# Reading a minibinder interface on a peptidoglycan-associated protein

The target was a peptidoglycan-associated protein, or possibly one domain of it, and the binder was a helical minibinder of 92 residues.

Target sequence: MRADLAGEEEVRSAASVHEPPAIGAPSAQQPAGKESPLKDIFFDFDKSTMRDDAKPNLNEDLQWLNANPTAQITIEGHCDERGTAEYNLGLGERRATAIRDYLVAAGIDARRIKTVSFGKERPFVLGQDEAAWAWNRRAHFVVGGR

Starting binder: GALEQYKKDLKRHRKSLKKAAKKYLPVKSKKLKKAAKKLIKKVDKLDMDELLKKAAKLHFKFWKGYKKTKDPIYDAGSDDFFDVAVDVIASR

Co-folded model of the target and the binder:
């Protein structure tokens, strides 16, 4: 039961970008220490299919990986809050695996890539509305060193 | 069952990749044109993994071509080969 429109005031966050970006959001809304030279890939609700607007970020990621051939990465799959923890663990893994499969097909050595799913357990943006959920449906990259 | 679905997906992906290769045959790049012609001849013999590799690599080559030339045909080709790769991954 949602008695009102979920905290989205008409102008309270007019300057904030709650929509998932084709462009990077200001890091002020992100957890500290979450630095990556690789850009996040965002997904639609209940989907692990890469969206068309993911192409620029995915190509930048691929270019960086080709330029840094010894870099190891972990792809973290993330989901918004909806659904069970078990379901979202599986969805997060499918998201991470989809990105891994694409990068390997494009020529990145599979041994450089690990996947992990956090399901809905590590929200990026807190909230119970589409603005927050869109940010949480993502594959995130962590560079693990050599 | 699963074998029937795999064969249906394989046939669909071969058709999609072939269609994209034919559509972008008019590109000015002699290198990419030759690659597309060769792909058209071979596509019906490619397995699922080979289809994915060809689609992903052509996507990236067309994307690089667009970065260098700004000719919209390369951007359009990049989009279409990306879509094939995504569809293959989704079906696996």
């Amino acid at each position: 039961m949602r008695a009102d429109l979920a905290g989205e005031e008409e102008v309270r966050s007019a300057a904030s970008v709650h929509e998932p970006p084709a462009i990077g959001a200001p890091s002020a809304q992100q957890p500290a220490g979450k630095e990556s030279p690789l850009k996040d890939i965002f997904f639609d609700f209940d989907k692990s299919t890469m969206r068309d607007d993911a192409k620029p970020n995915l190509n930048e990621d691929l270019q960086w990986l080709n330029a840094n051939p010894t870099a190891q990465i972990t792809i973290e799959g993330h989901c918004d809050e909806r659904g069970t923890a078990e379901y979202n663990l599986g969805l997060g893994e499918r998201r991470a695996t989809a990105i891994r499969d694409y990068l390997v097909a494009a020529g990145i050595d599979a041994r450089r890539i690990k996947t992990v799913s956090f399901g809905k357990e590590r929200p990026f943006v807190l909230g119970q509305d589409e603005a927050a959920w869109a940010w949480n449906r993502r594959a995130h990259f962590v560079v693990g060193g050599r | 069952g699963a074998l029937e679905q795999y064969k249906k997906d394989l046939k669909r992906h071969r058709k999609s990749l072939k269609k994209a290769a034919k559509k972008y045959l008019p590109v000015k790049s002699k290198k990419l044109k030759k690659a597309a012609k060769k792909l058209i001849k071979k596509v019906d013999k490619l397995d699922m993994d080979e289809l994915l590799k060809k689609a992903a690599k052509l996507h990236f080559k067309f994307w690089k071509g667009y970065k260098k030339t700004k000719d919209p045909i390369y951007d359009a080709g990049s989009d279409d080969f990306f879509d094939v790769a995504v569809d293959v991954i989704a079906s696996r």

The site lay across two helical stretches of the target, K55 to N66 and A98 to A106, and the loop from T49 to D52. It offered nonpolar surface at M50, L58, L62, Y102 and several alanines, together with charges at D52, K55 and D101. The binder approached it with helices 3 and 4.

Every structure and binding outcome here was a prediction, with no experimental measurement behind it. Each variant carried two replacements in the binder and was compared with the incumbent, the best design up to that point. Replacements were carried forward only when their variant became the incumbent.

## F82A and D83G

When introduced into the starting binder, F82A and D83G greatly impaired predicted binding. F82, on helix 4, had rested against the target's K55, L58 and Y102, while D83 sat near the like-charged target D52. The variant could not be placed reliably on the target. Losing the aromatic ring was a plausible cause, although glycine could also have loosened the helix.

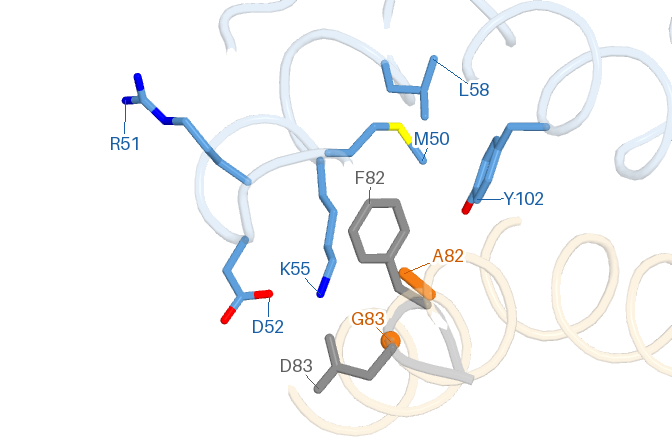
F82A and D83G near target D52, K55, L58 and Y102, with old side chains gray, new ones orange and target residues blue. Only one of the repeated predictions is pictured each time, with dashes for its possible hydrogen bonds; a bond that most other predictions lack is treated as absent in the text.

## L52M and V86W

With L52M and V86W, predicted binding was diminished. On helix 3, methionine kept the leucine's contact with target A105. On helix 4, tryptophan still met target M50 and also reached A98 and Y102, while the binder's H59 shifted its packing from target K55 to Y102. Broader contact brought no benefit, perhaps because the large ring disturbed the surrounding fit.

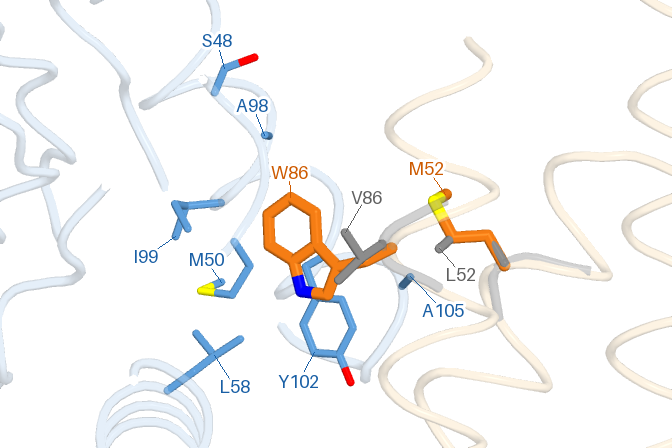
L52M and V86W with target M50, A98, Y102 and A105.

## A85T and R92K

The binder with A85T and R92K roughly matched the incumbent in predicted binding, and was not kept. Threonine lay against target Y102 as alanine had, and lysine at the binder's C terminus preserved the salt bridge to target D101. Arginine and lysine both offer a positive charge on a flexible arm, which may have been all this position needed.

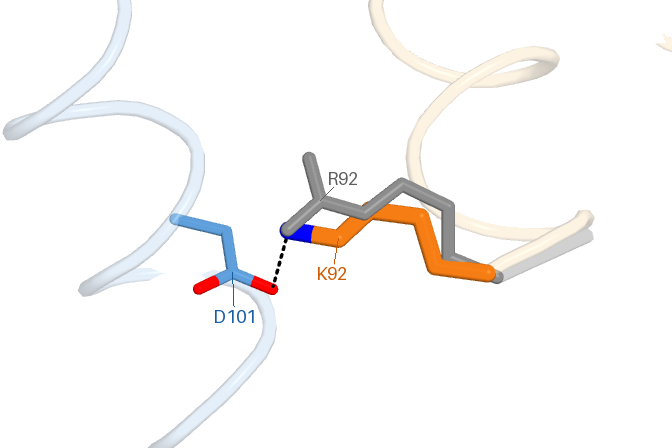
R92K beside target D101.

## W63Q and F82E

Computationally, the binder carrying W63Q and F82E bound far less favorably than the incumbent. W63 had covered target N59, and F82 had met target K55, L58 and Y102; without them, no dependable arrangement of the complex emerged. Glutamate might seem a good partner for that lysine, but burying a charge beside leucine and tyrosine was probably costly. The share owed to W63Q remained unknown.

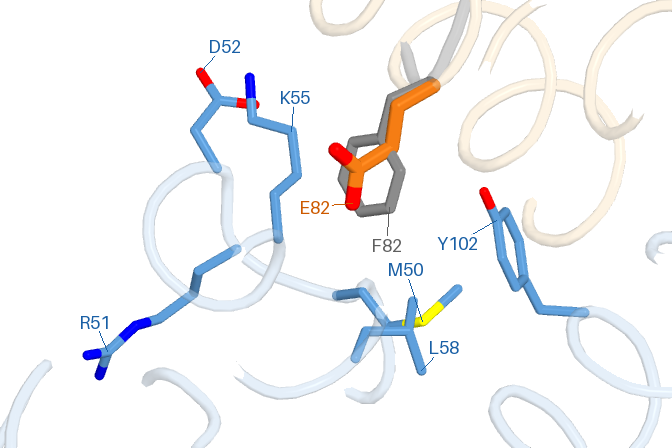
F82E, laid onto the earlier design's pose, with target K55, L58 and Y102.

## F60Y and D83T

F60Y and D83T made essentially no difference to predicted binding, so the starting design stayed on. Tyrosine kept the contact with target L62 but lost that with N59. Threonine removed the negative charge near target D52. Elsewhere, the binder's D75 gained a salt bridge to target K55, and its H59 lost a hydrogen bond to target Y102. Gains and losses may have cancelled.

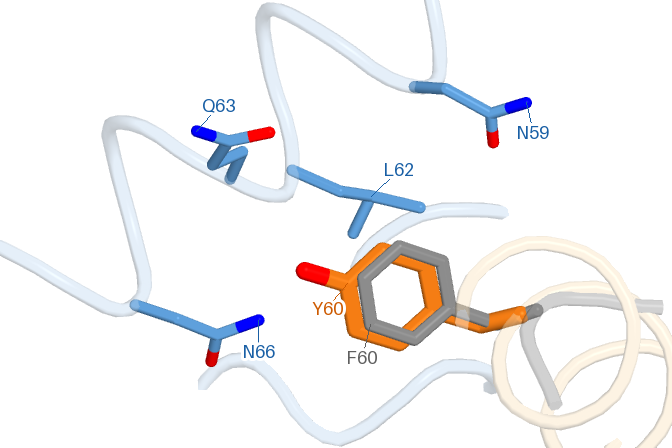
F60Y among target N59, L62, Q63 and N66.

## I89V and A90M

I89V and A90M were worth a look, because together they sharply impaired modelled binding. Near the end of helix 4, I89 had nestled against target A98, D101 and Y102, whereas A90 only grazed target T49. The variant had no trustworthy pose to inspect. Valine may have underfilled the isoleucine's space, or methionine may have crowded the target loop.

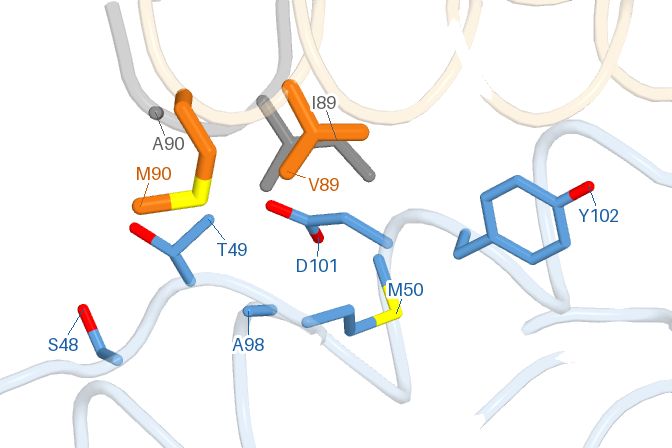
I89V and A90M with target T49, A98, D101 and Y102.

## A56Y and R92Y

Introducing A56Y and R92Y severely weakened predicted binding. The methyl group of A56, on helix 3, had fitted against target Y102, A105 and A106, and R92 had paired with target D101. No convincing complex was obtained. Alanine lets helices approach closely, so a tyrosine at 56 probably lacked room, while one at 92 could not supply the positive charge.

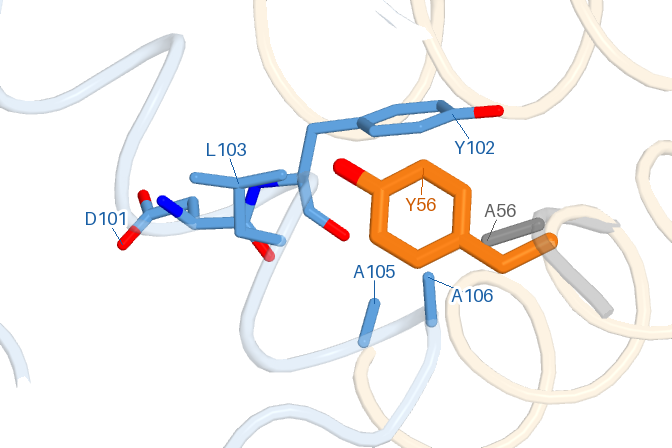
A56Y, superimposed on the earlier design's pose, with target Y102, A105 and A106.

## K57R and D83K

With K57R and D83K, predicted binding was enhanced, and this variant became the incumbent. Arginine kept the lysine's contact with target A106 and added a hydrogen bond to the backbone of target A105. K83 found no steady partner, but it removed the like charge near target D52. The binder's D75 and S78 also engaged target K55, by a salt bridge and a hydrogen bond respectively, while its K67 lost a hydrogen bond to target Q63.

Arginine suits the exposed carbonyls at a helix end, and reduced repulsion may have helped too. However, the D83T variant had shed the same charge with no net gain, and neither replacement was tested alone.

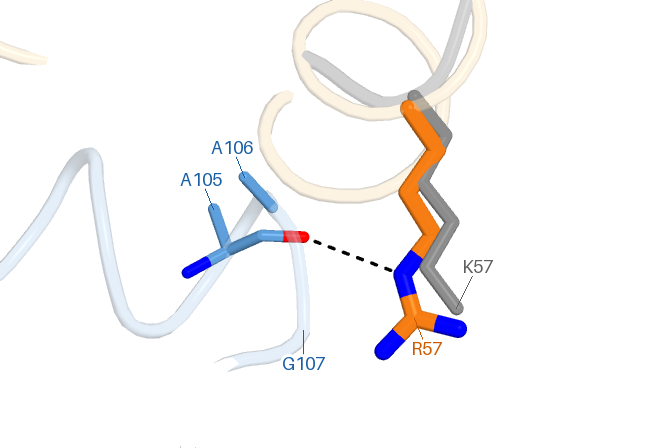
K57R beside target A105, A106 and G107.

## A56V and R57I

The binder with A56V and R57I was predicted to underperform the new incumbent. Valine retained the contacts with target Y102, A105 and A106, but isoleucine lost the arginine's hold on A105 and A106. Farther away, binder A85 left target Y102, and R92 lost its salt bridge to target D101, hinting that extra bulk at 56 had nudged the binder.

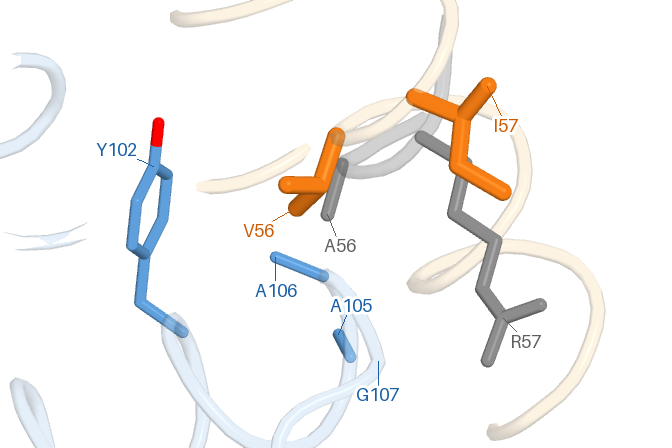
A56V and R57I with target Y102, A105 and A106.

## R57K and V86S

In the calculations, the binder carrying R57K and V86S bound less favorably than the incumbent. Lysine still touched target A106 but lacked the backbone hydrogen bond to A105. Serine exchanged the valine's packing against target M50 for a hydrogen bond to its backbone, and binder S78 let go of target K55. The result fitted a preference for arginine at 57, though lost nonpolar contact at 86 could equally have explained it.

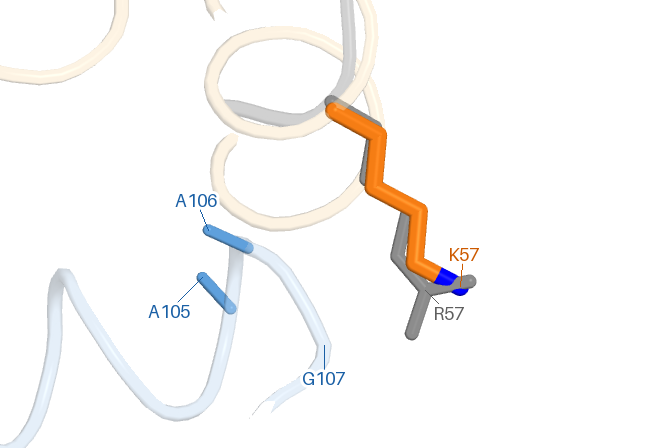
R57K next to target A105, A106 and G107.

## R57F and A90T

R57F and A90T were expected to impair binding greatly. Phenylalanine, whose side chain cannot donate a hydrogen bond, made no lasting contact where arginine had held target A105 and A106. Threonine turned a glancing touch on target T49 into a hydrogen bond, which either failed to compensate or brought a cost of its own.

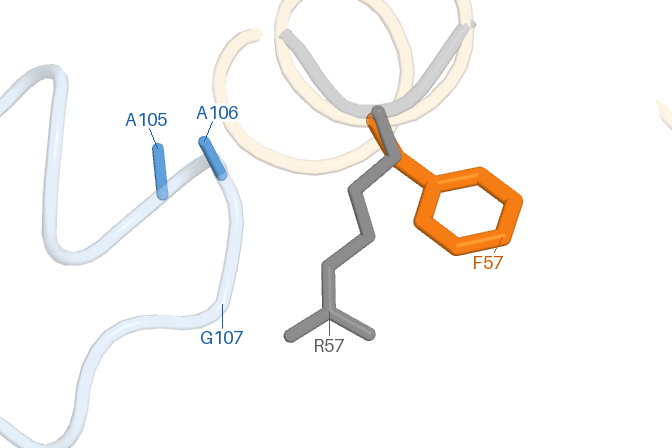
R57F with target A105, A106 and G107.

## R57F and R92K

R57F and R92K deserved attention, because they lowered predicted binding, though less than the previous pair. F57 again had no steady partner, while K92 maintained the salt bridge to target D101. Since R92K had been tolerated alongside A85T, the loss of R57 was the likelier cause. The comparison also suggested that A90T had added to the previous decline.

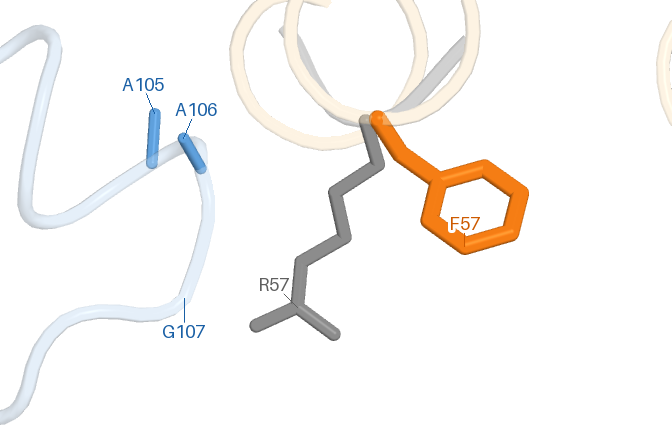
R57F in this variant, near target A105, A106 and G107.

## D75E and I89V

When placed in the incumbent, D75E and I89V impaired modelled binding. Glutamate kept the aspartate's charge but only brushed target K55, losing the salt bridge. Valine met target M50 and A98, where isoleucine had spanned A98, D101 and Y102, and the bridge from binder R92 to target D101 also disappeared. Even conservative replacements change reach, which apparently mattered at one or both positions.

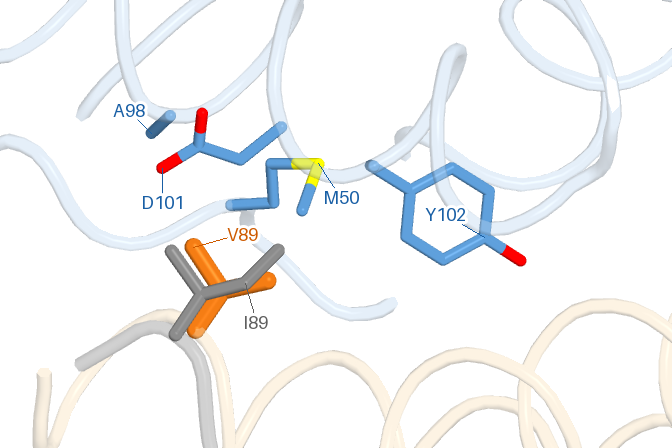
I89V among target M50, A98, D101 and Y102.

## W63N and S78I

With W63N and S78I, predicted binding was greatly diminished. Asparagine still touched target N59, though it had much less surface to offer than tryptophan. Isoleucine gave up the serine's hydrogen bond to target K55, and binder D75 lost its salt bridge to the same lysine. Either the missing ring or the disrupted polar cluster could have dominated.

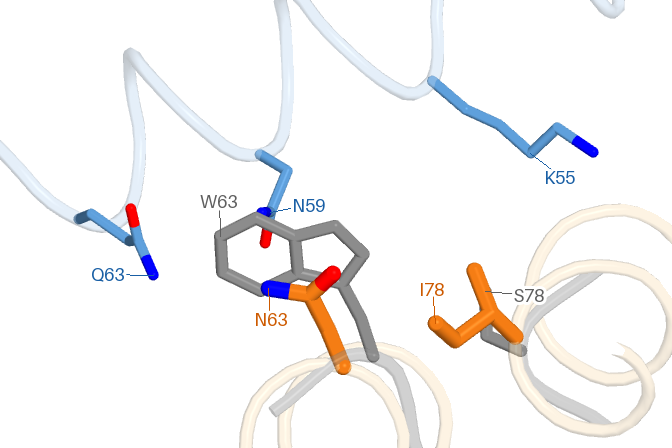
W63N and S78I with target K55, N59 and Q63.

## F82K and A85W

The binder with F82K and A85W fell far short of the incumbent in predicted binding. Both original residues had leaned on target Y102, with F82 also meeting K55 and L58, and the variant's placement was too uncertain to read. Lysine presumably brought a repelling charge toward target K55, while tryptophan may have overfilled the alanine's space.

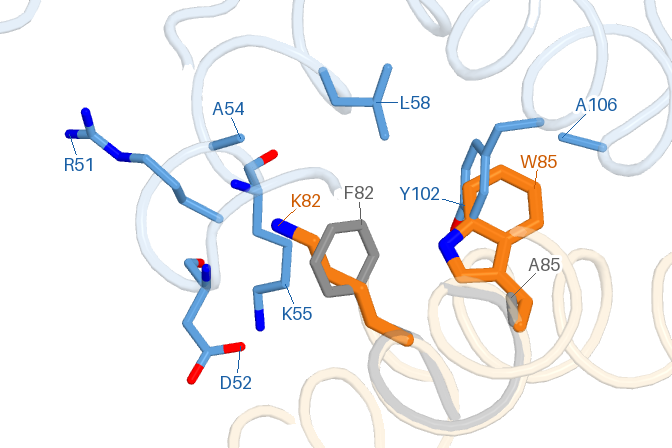
F82K and A85W, laid onto the earlier design's pose, with target K55, L58 and Y102.

## D79S and F82L

Computationally, the binder carrying D79S and F82L compared unfavorably with the incumbent. Serine replaced a salt bridge to target K55 with a hydrogen bond. That lysine also lost its bond to binder S78 and gained one to the backbone of D75, while binder K67 reconnected with target Q63. Leucine still met target K55, L58 and Y102, suggesting that a nonpolar residue at 82 could preserve the pose, if perhaps less snugly than phenylalanine.

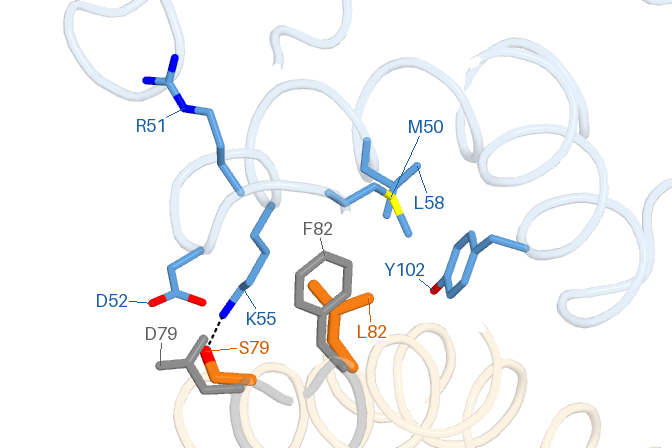
D79S and F82L near target K55, L58 and Y102.

## A56Y and F82L

A56Y and F82L were predicted to impair binding severely. A56 and F82 had both bordered target Y102, and their replacement left no credible pose. Leucine at 82 had allowed one in the preceding variant, whereas neither variant with Y56 did. Crowding at 56 was therefore the more likely explanation.

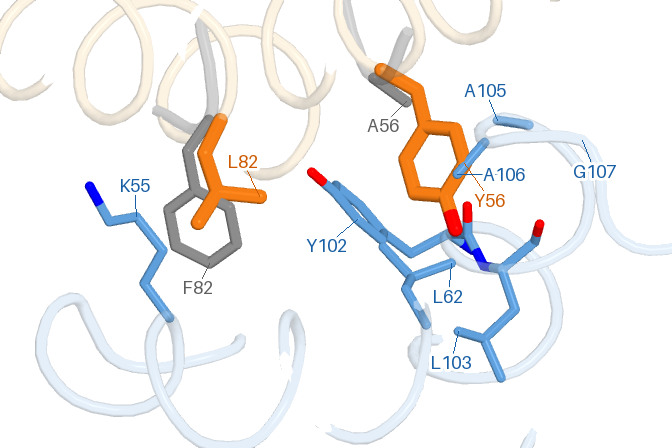
A56Y and F82L, overlaid on the earlier design's pose, with target K55, Y102, A105 and A106.

## K64L and A85G

K64L and A85G were worth a look, because they greatly improved predicted binding, and both were carried forward in a new incumbent. Position 64, on helix 3, had no steady target contact before or after. Glycine only skimmed target Y102, where alanine had packed, and binder K67 regained its hydrogen bond to target Q63.

These contacts did not explain so large a gain. Leucine might have stabilized the binder's helix, or glycine might have let neighboring residues settle around the tyrosine, but the two effects could not be separated.

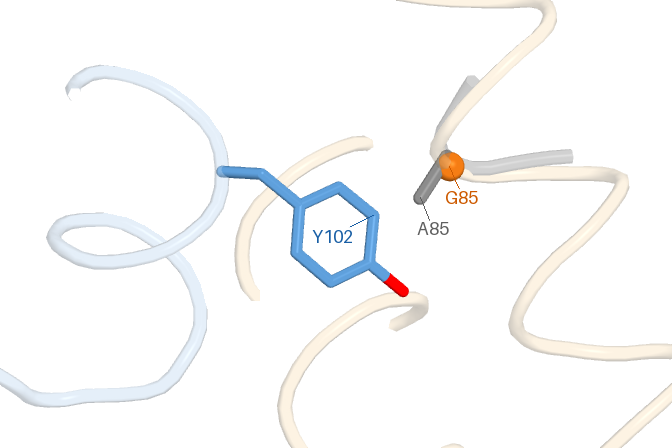
A85G beside target Y102.

## V86W and I89T

Introduced into this incumbent, V86W and I89T strongly impaired predicted binding. Tryptophan extended the valine's contact with target M50 to T49, A98 and Y102, and hydrogen-bonded to the M50 backbone. Threonine lost the isoleucine's packing against target A98, D101 and Y102, keeping only a faint touch on the tyrosine. As in the earlier V86W variant, a wider footprint came with a poorer result, here probably worsened by a smaller, polar residue at 89.

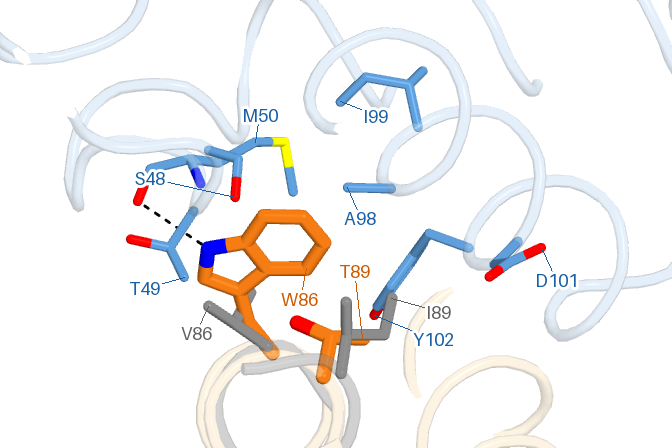
V86W and I89T with target T49, M50, A98, D101 and Y102.

## The final design

The best design overall carried K57R, K64L, D83K and A85G. It was predicted to bind far better than the start, and its interface was modelled with confidence.

Final binder: GALEQYKKDLKRHRKSLKKAAKKYLPVKSKKLKKAAKKLIKKVDKLDMDELLKKAARLHFKFWLGYKKTKDPIYDAGSDDFFKVGVDVIASR

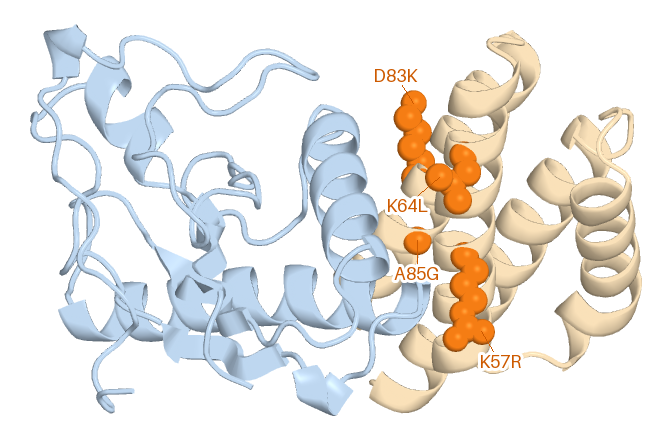
The whole final complex, with the target pale blue, the binder pale orange and side chains that differ from the start as orange spheres.

## What this target wanted from a binder

The predictions favored a close nonpolar fit around target Y102: a small alanine at binder position 56, phenylalanine at 82 and isoleucine at 89, with a modest valine at 86 against target M50. Along helix 3, H59 hydrogen-bonded to target N59 and Y102, while the aromatic F60 and W63 covered the surface around N59.

Around that core, they favored polar side chains of the appropriate reach. D75, S78 and D79 surrounded target K55, arginine at 57 reached the backbone of target A105, and K67 met target Q63. Either arginine or lysine at 92 could pair with target D101. The best design also had lysine in place of the acid at 83, and leucine at 64 together with glycine at 85. Because replacements came in pairs, each single-position preference remained an inference.

The predictions argued against bulk at 56, tryptophan at 86, a charged or very small residue at 82, a shorter side chain at 89, a nonpolar one at 57, and any thinning of the cluster around target K55. Preserving the close fit appeared to matter more than touching more of the target.